# Fitting an antibody to a zinc ribbon protein

This site poses a mixed chemical problem: methionines, prolines and aromatic rings lie among glutamates and glutamines, so a binder must cover greasy surface while leaving polar groups with water or a partner. The target is a putative zinc ribbon domain-containing protein from Bacillota, and the binder is an antibody Fv. Every structure here is predicted, and every outcome is drawn from those predictions rather than from measurement.

Target: MKSQHCQSCGMPMEEPQRAKEKDGTVNEEYCLYCYEEGQFKQPEITMEQMIDICVPFMKESGMPEEQARALLQQQLPTLSRWKAAEA

Starting design: VH: QVQLVQSGAEVKKPGSSVKVSCKASGYTFDRYPMNWVRQAPGQGLEYLGIIFPLTGDTNYNEKFKGRVTITADKSTSTAYMELSSLRSEDTAVYYCARGGGLFSYDNYGLDVWGQGTMVTVSS VL: DVVMTQSPLSLPVTLGQPASISCRSSQSLVDDFGINELYWFQQRPGQSPRRLIYQASNRDSGVPDRFSGSGSGTDFTLKISRVEAEDVGVYYCMQHYDDVPTFGQGTKLEIK

Folding the sequences together gives this model.
Amino acid sequence: MKSQHCQSCGMPMEEPQRAKEKDGTVNEEYCLYCYEEGQFKQPEITMEQMIDICVPFMKESGMPEEQARALLQQQLPTLSRWKAAEA
Amino acid sequence: QVQLVQSGAEVKKPGSSVKVSCKASGYTFDRYPMNWVRQAPGQGLEYLGIIFPLTGDTNYNEKFKGRVTITADKSTSTAYMELSSLRSEDTAVYYCARGGGLFSYDNYGLDVWGQGTMVTVSS
Amino acid sequence: DVVMTQSPLSLPVTLGQPASISCRSSQSLVDDFGINELYWFQQRPGQSPRRLIYQASNRDSGVPDRFSGSGSGTDFTLKISRVEAEDVGVYYCMQHYDDVPTFGQGTKLEIK
């Protein structure tokens, strides 16, 4: 079942934003900004570093920084990439 | 201030094509997808498709697939919608509408609309 | 395709009285974050649509607080607590649960 939110960064995904595997099949969990051809584009970052990457974009869309951080700190731990310290 | 300004009204013959432009200002153009929606006279809203200017990727309502082409020019912050093989039932006001930006976690889209472009298809 | 059904399609209202518009979807609009992907738009005569409510219940900036959205799953409501003359127009619900948004038929609000 295709996830509606990227399981790495949490953003909602339209079909064109979904990552693709090497053979062109659509990945069911991750966006093309986070994942490419079977692997994460930034495999070594921590969840807190992912939050630091996302916050400036959320601020441009009008969300105050404190609100953006709180939302991501609440939501990202529920995502497949970050759940139970999965590597 | 975020604005979407569309090209002027068009009168077209059946079988021809029309290309409507939508110039964006007041925001980072390639961080937000652009949608196209139409409204026939006295009727409701009908979705056509979307483009992601950053990558050029599109997704179309299957009803219009094969006749609609959506493009974007990042250098002019302008999106385009082209509809080919026009019929009288394509007579409508065509709107561009901004989608939810990158990481717009709780604000999903269609928040800013252009003024609309009337396209009339008649013999 | 997700079918969106609005009622009523025509809504005459006395100035200062409340108004309520219903929207039902053919399937649940709750996404994998528990968010209802239901949106309300107002189209005043001769104007472009304007978003009023996003994700079922969140009012956009600049929208008067007499407008409120509620509901979950398949049943949603837009309420206007006290109708003003400027509220005349057509109101649309829209789902953005899947990749192809679909709209309700519209509800025409008029002052009687």

H: and L: mark the binder's heavy and light chains, and residues without a prefix belong to the target. Numbering is sequential along each chain. Each step mutates the current lead, the best design so far.

## Step 1: D to H at position L:31, F to H at position L:33

How does a pair of histidines fare in CDR-L1?

Result: Computed binding goes down sharply, and the starting design remains the lead. L:D31 lies against Q4 and H5, while L:F33 covers H5, G10, Q75 and L79. The variant cannot be placed reliably on the target, so its contacts are unknown, and neither mutation can be blamed alone.

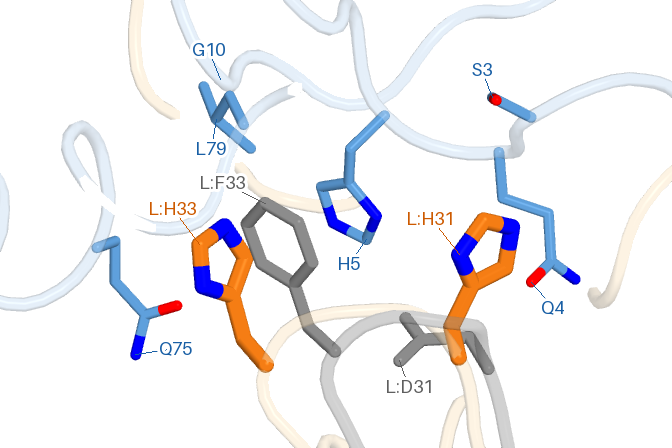
Histidines at L:31 and L:33 are overlaid on the earlier pose near Q4, H5, Q75 and L79, with old side chains gray, new ones orange and target residues blue. Dashes in these pictures mark polar contacts in a single prediction; the text counts only contacts that most of the models share.

## Step 2: P to L at position H:33

What happens when leucine replaces this CDR-H1 proline?

Result: The mutation is predicted to strengthen binding greatly, and the variant becomes the current lead. Proline has no stable contact, whereas leucine reaches E14, P16 and Q17. H:I50 also gains P16, and H:F52 gains L32 and Y33. Better nonpolar packing around P16 probably outweighs the losses, which include hydrogen bonds from H:T28 to E60 and from H:Y32 to S61.

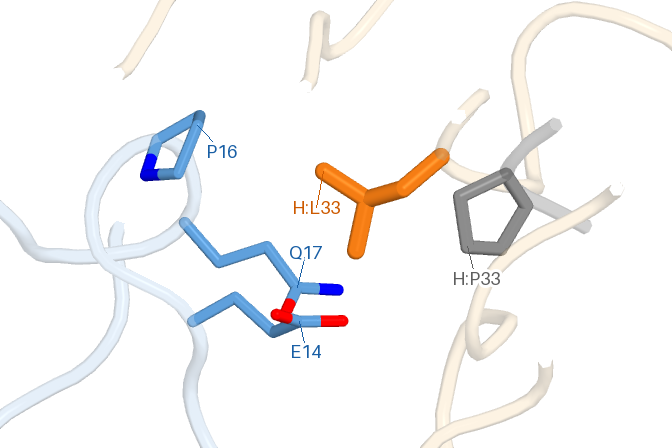
P to L at position H:33 is shown with E14, P16 and Q17.

## Step 3: F to L at position H:52

How does a smaller hydrophobic residue compare in CDR-H2?

Result: Leucine comes out ahead in the prediction and is kept. Phenylalanine touches P16, Q17, L32 and Y33, while leucine retains only P16. Lost contacts do not explain a gain, though a compact side chain may fit more easily in the patch it shares with H:L33.

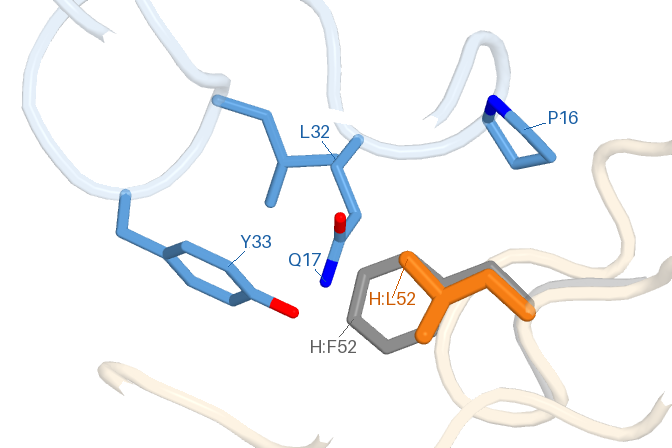
F to L at position H:52 appears beside P16, Q17, L32 and Y33.

## Step 4: F to Q at position L:33

What if a polar amide replaces this CDR-L1 ring?

Result: Computed binding holds level, and the lead stays. Glutamine keeps H5 but gives up G10, Q75 and L79, suggesting that the ring's wider reach adds little.

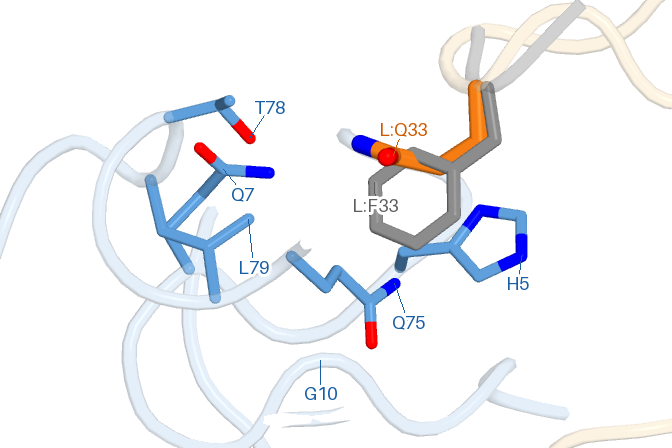
F to Q at position L:33 is shown near H5, G10, Q75 and L79.

## Step 5: S to L at position H:104, D to H at position L:99

What follows from adding bulk in CDR-H3 and removing an acid from CDR-L3?

Result: The pair ties with the current lead in silico and is set aside. H:S104 only grazes M11, P12 and S61, while leucine rests against S61. H:L52 picks up Q17. Histidine removes a negative charge near E15 but hardly meets the target. These apparent benefits bring no net gain.

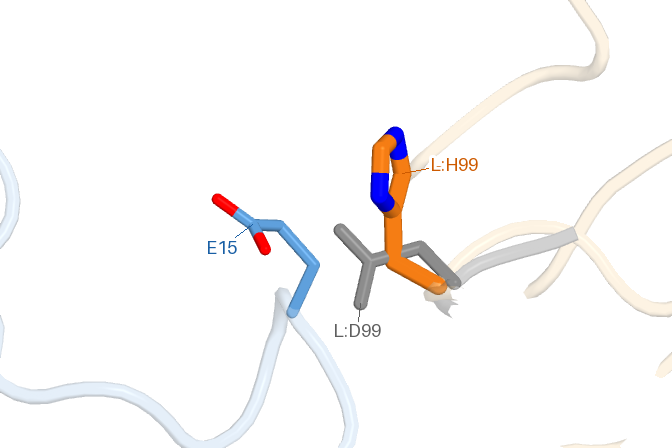
D to H at position L:99 is drawn with E15.

## Step 6: L to Y at position H:52, Y to F at position L:97

How does the design respond to a tyrosine gained in CDR-H2 and a hydroxyl lost in CDR-L3?

Result: It underperforms in silico, so both mutations are dropped. H:Y52 trades P16 for L32 and Y33, forming a hydrogen bond to Y33. L:F97 keeps the backbone hydrogen bond to Q4. Leaving P16 may be the cost, but the pair does not isolate it.

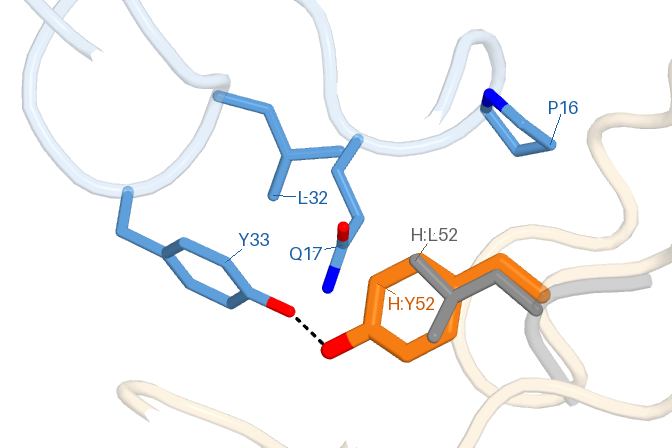
L to Y at position H:52 appears with P16, Q17, L32 and Y33.

## Step 7: L to M at position H:102, S to Q at position H:104

What do two longer, flexible side chains do in CDR-H3?

Result: Computed binding goes up, and both mutations join the current lead. Methionine lies against Y33 and F57, as leucine does. Glutamine spans a gap that serine leaves, hydrogen bonding to S61 and the backbone of F57. H:F103 also gains M50 and I53, and H:L52 gains Q17. The new bonds may seat the loop better, though the credit belongs to the pair.

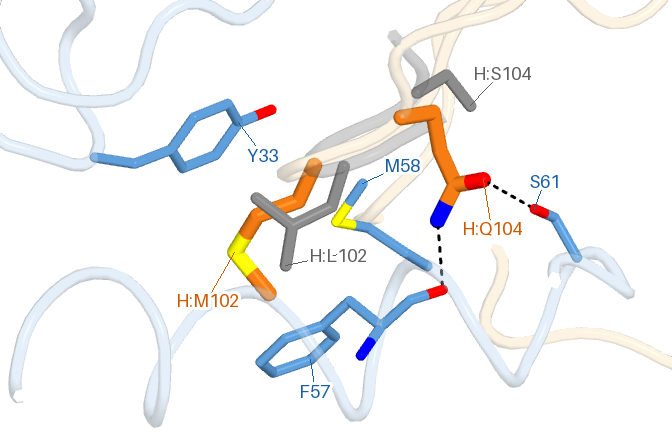
Methionine at H:102 and glutamine at H:104 are shown with Y33, F57, M58 and S61.

## Step 8: T to I at position H:55

Does a greasier side chain matter here in CDR-H2?

Result: Predicted binding is about the same, so threonine stays. Both residues merely brush P16 and L32, probably too lightly for extra hydrophobic surface to count.

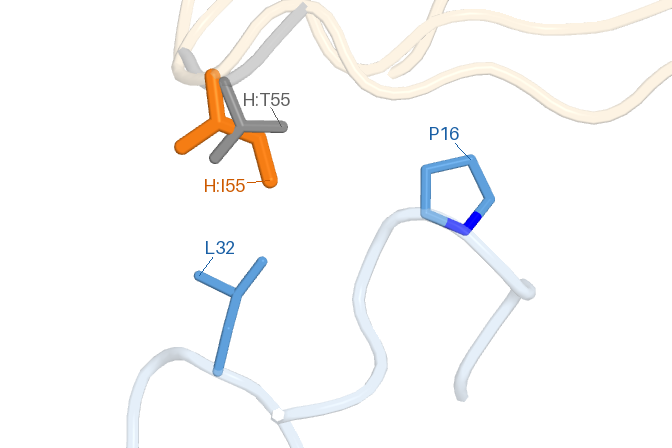
T to I at position H:55 is drawn near P16 and L32.

## Step 9: D to N at position H:106, Y to W at position L:97

What comes of neutralizing an acid and enlarging a ring?

Result: The prediction is a draw, and neither mutation is kept. Position H:106 has no lasting contact in either form. Position L:97 bonds to Q4 through its backbone, which tryptophan offers just as tyrosine does.

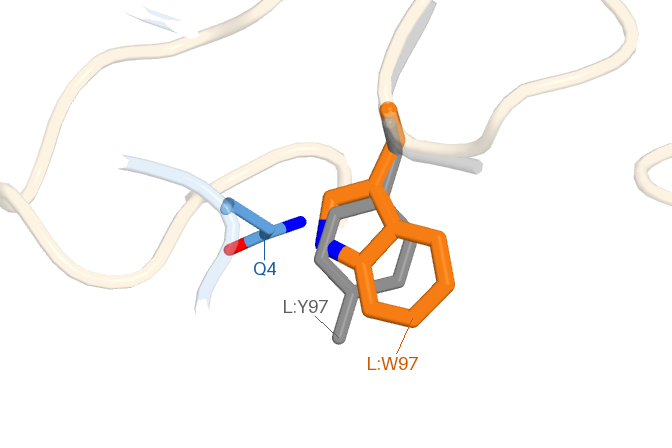
Y to W at position L:97 is shown beside Q4.

## Step 10: D to T at position L:99

What if a small neutral residue replaces this aspartate?

Result: Computed binding scarcely moves, and the lead is unchanged. Threonine ends the close approach of like charges at E15 but only skims that residue. Any repulsion seems mild, perhaps because water screens it.

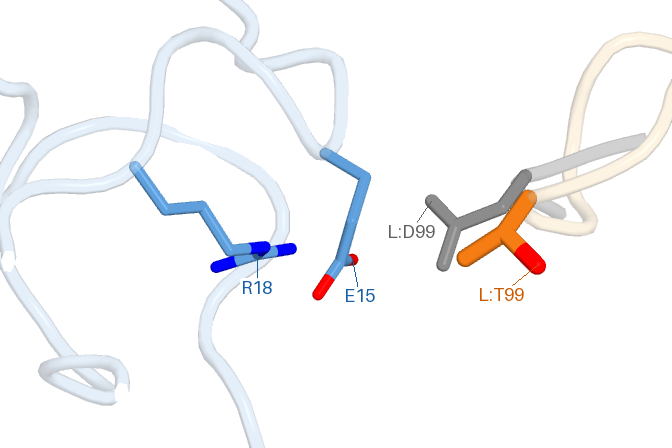
D to T at position L:99 appears with E15 and R18.

## Step 11: R to Y at position H:31, M to F at position H:102

How do aromatic rings suit these heavy-chain positions?

Result: Together they are predicted to weaken binding and are discarded. H:R31 leans on F57 and forms a salt bridge with E60, and tyrosine does neither. H:F102 still meets Y33 and F57. The lost charge pair is a plausible cause, but the stiffer residue at H:102 could contribute.

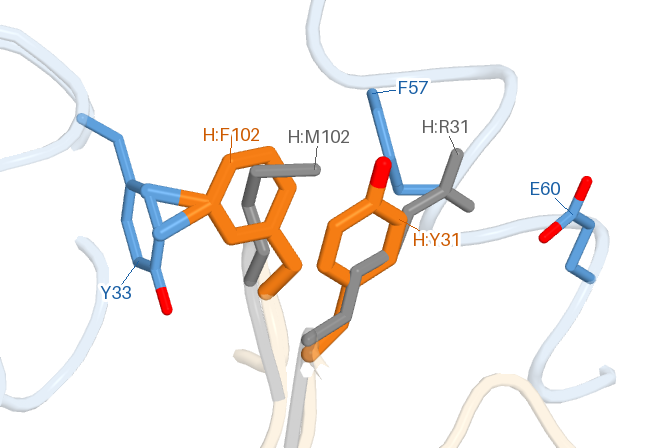
Tyrosine at H:31 and phenylalanine at H:102 are drawn with Y33, F57 and E60.

## Step 12: F to S at position H:103, D to R at position L:31

What is the effect of shrinking a CDR-H3 residue while reversing a CDR-L1 charge?

Result: The variant comes out behind in the prediction, and the lead stands. H:F103 nestles among C9, Y33, M50, I53, C54 and F57. Serine abandons them for a hydrogen bond to S61, and H:Q104 loses its own bonds. L:R31 shifts from H5 to Q4, bonding to its backbone. Emptying the hydrophobic pocket likely costs more than the new contacts repay, although arginine's share is unresolved.

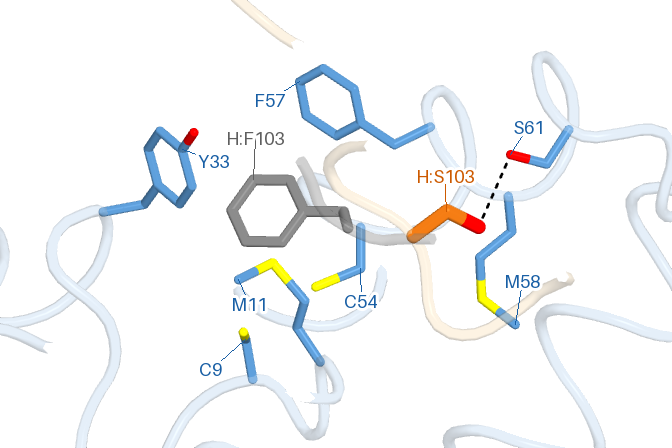
F to S at position H:103 is shown among C9, Y33, C54, F57 and S61.

## Step 13: Y to S at position H:32

What changes when this CDR-H1 ring is removed?

Result: Little changes in computed binding, and tyrosine is retained. Neither residue holds a contact, since the tyrosine's bond to S61 disappears in step 2.

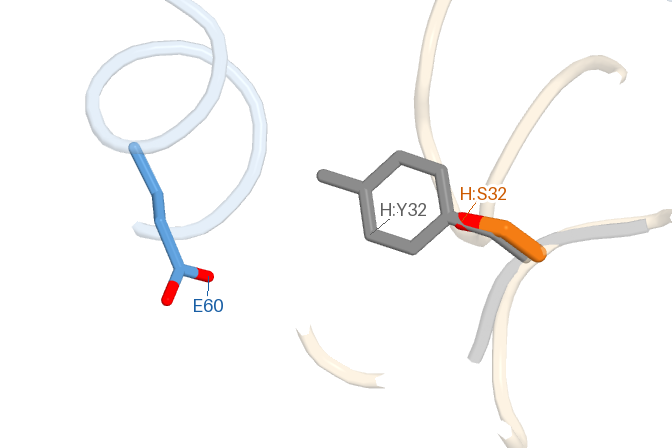
Y to S at position H:32 is drawn with E60.

## Step 14: F to L at position L:33

How does an aliphatic side chain compare with the ring?

Result: The two are about even in silico, so phenylalanine remains. Like glutamine in step 4, leucine keeps H5 and lets go of G10, Q75 and L79 at no evident cost.

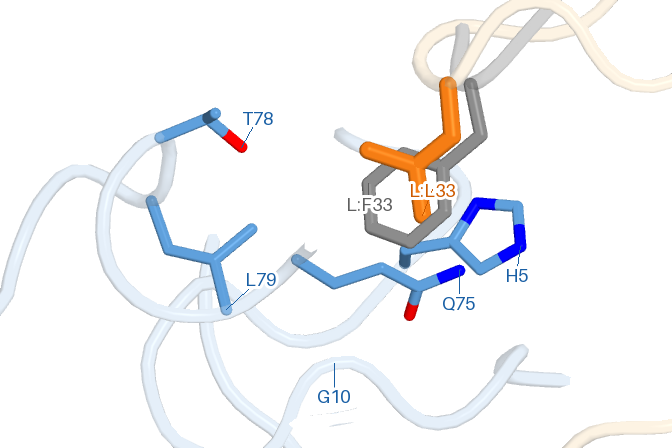
F to L at position L:33 appears near H5, G10, Q75 and L79.

## Step 15: F to W at position H:103

How does the pocket respond to a larger ring?

Result: Tryptophan roughly matches the current lead in the prediction and is not adopted. It keeps all of phenylalanine's partners and adds M11. The pocket apparently accepts either ring without rewarding the extra bulk.

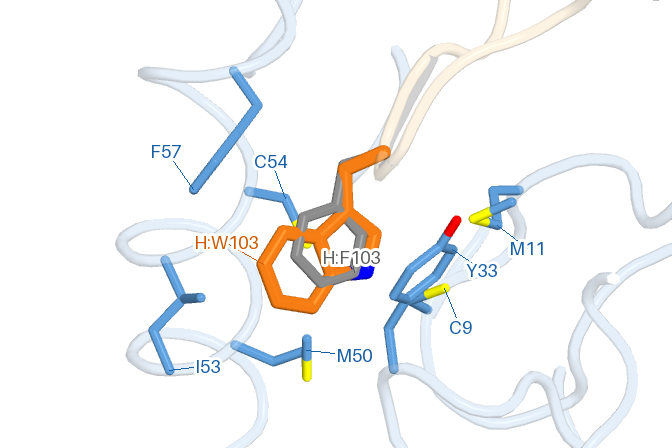
F to W at position H:103 is shown among C9, M11, Y33, M50, I53, C54 and F57.

## Step 16: M to F at position H:102, Q to S at position H:104

What if phenylalanine and serine flank H:F103?

Result: Computed binding goes down, and the pair is rejected. H:F102 keeps Y33 and F57, but serine loses the hydrogen bonds to S61 and the F57 backbone. H:F103 loses M50 and I53, while H:Y105 gains a bond to the M11 backbone. The reversal of step 7's gains suggests a role for glutamine, though H:102 again changes with it.

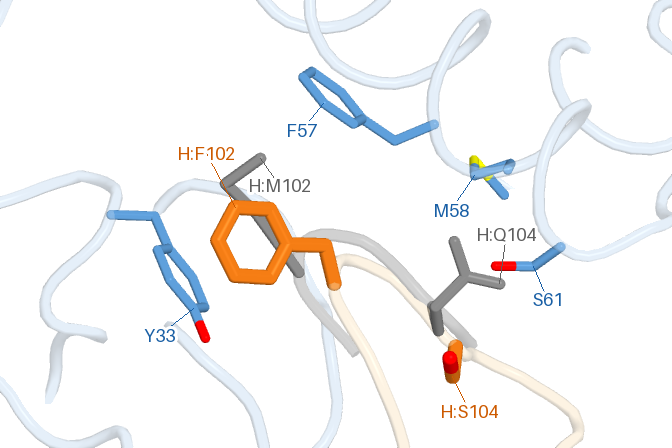
Phenylalanine at H:102 and serine at H:104 appear with Y33, F57, M58 and S61.

## Step 17: Y to N at position H:108

What does a short amide do in place of this CDR-H3 tyrosine?

Result: Predicted binding is essentially unchanged, and tyrosine stays. Asparagine keeps P12 but loses E14 and the hydrogen bond to the Q4 backbone. The contacts do not show why this costs so little.

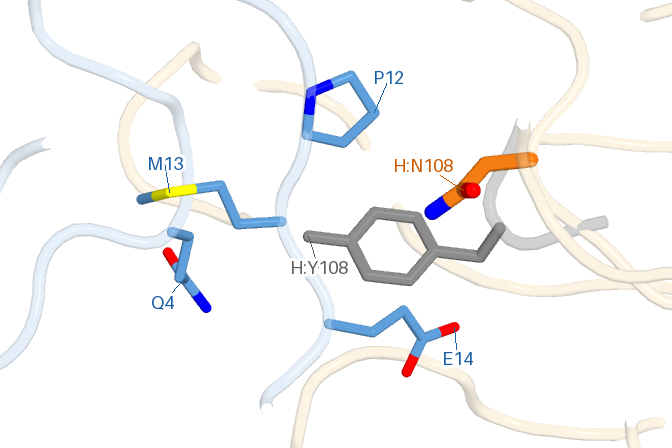
Y to N at position H:108 is drawn with Q4, P12, M13 and E14.

## Step 18: L to F at position H:52

How does the starting residue fare now that CDR-H3 has changed?

Result: Phenylalanine underperforms in silico, so leucine stays. Leucine touches P16, Q17 and L32, whereas the ring meets L32 and Y33. H:F103 also loses M50 and I53, and H:Q104 loses its bond to the F57 backbone. Bulk here may disturb how CDR-H3 sits.

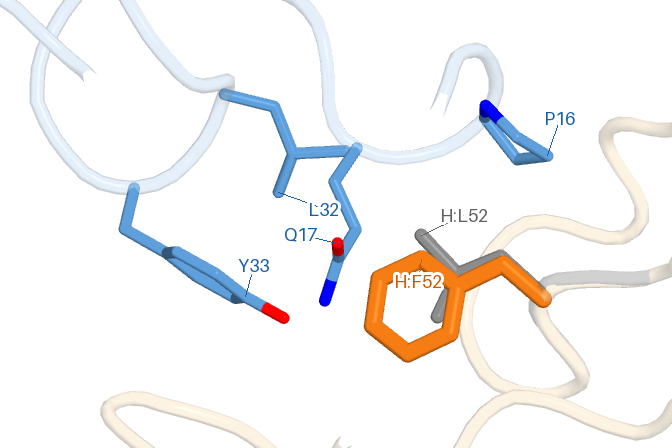
L to F at position H:52 is shown beside P16, Q17, L32 and Y33.

## The resulting design

The best design is the one from step 7, which comes out far ahead of the start in the prediction. It carries P to L at position H:33, F to L at position H:52, L to M at position H:102 and S to Q at position H:104.

Final design: VH: QVQLVQSGAEVKKPGSSVKVSCKASGYTFDRYLMNWVRQAPGQGLEYLGIILPLTGDTNYNEKFKGRVTITADKSTSTAYMELSSLRSEDTAVYYCARGGGMFQYDNYGLDVWGQGTMVTVSS VL: DVVMTQSPLSLPVTLGQPASISCRSSQSLVDDFGINELYWFQQRPGQSPRRLIYQASNRDSGVPDRFSGSGSGTDFTLKISRVEAEDVGVYYCMQHYDDVPTFGQGTKLEIK

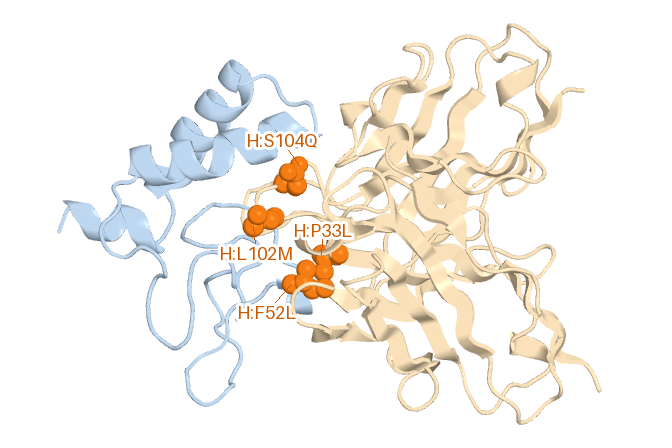
The whole complex is shown with the target pale blue, the binder pale orange and side chains that differ from the start as orange spheres.

## What this target wants from a binder

Around P16 and Q17, the predictions favor medium-sized aliphatic side chains. Leucine at H:33 and at H:52 has the clearest support, since each is tested alone.

In the pocket lined by Y33, M50, I53, C54 and F57, they favor an aromatic residue at H:103, either phenylalanine or tryptophan. Paired mutations point to flexible methionine at H:102, hydrogen-bonding glutamine at H:104 and a positive charge at H:31 facing E60. H:Y105, L:D32 and L:H96 also form part of the modelled interface, but they go untested.

The predictions argue against aromatic rings at H:52 and, strongly, against histidines at both L:31 and L:33. Serine at H:103 and phenylalanine at H:102 deserve caution, as each appears only in pairs that fall behind. The other substitutions at H:32, H:55, H:106, H:108, L:33 and L:99 leave computed binding about level, so a contact gained or lost is not enough by itself to forecast an outcome.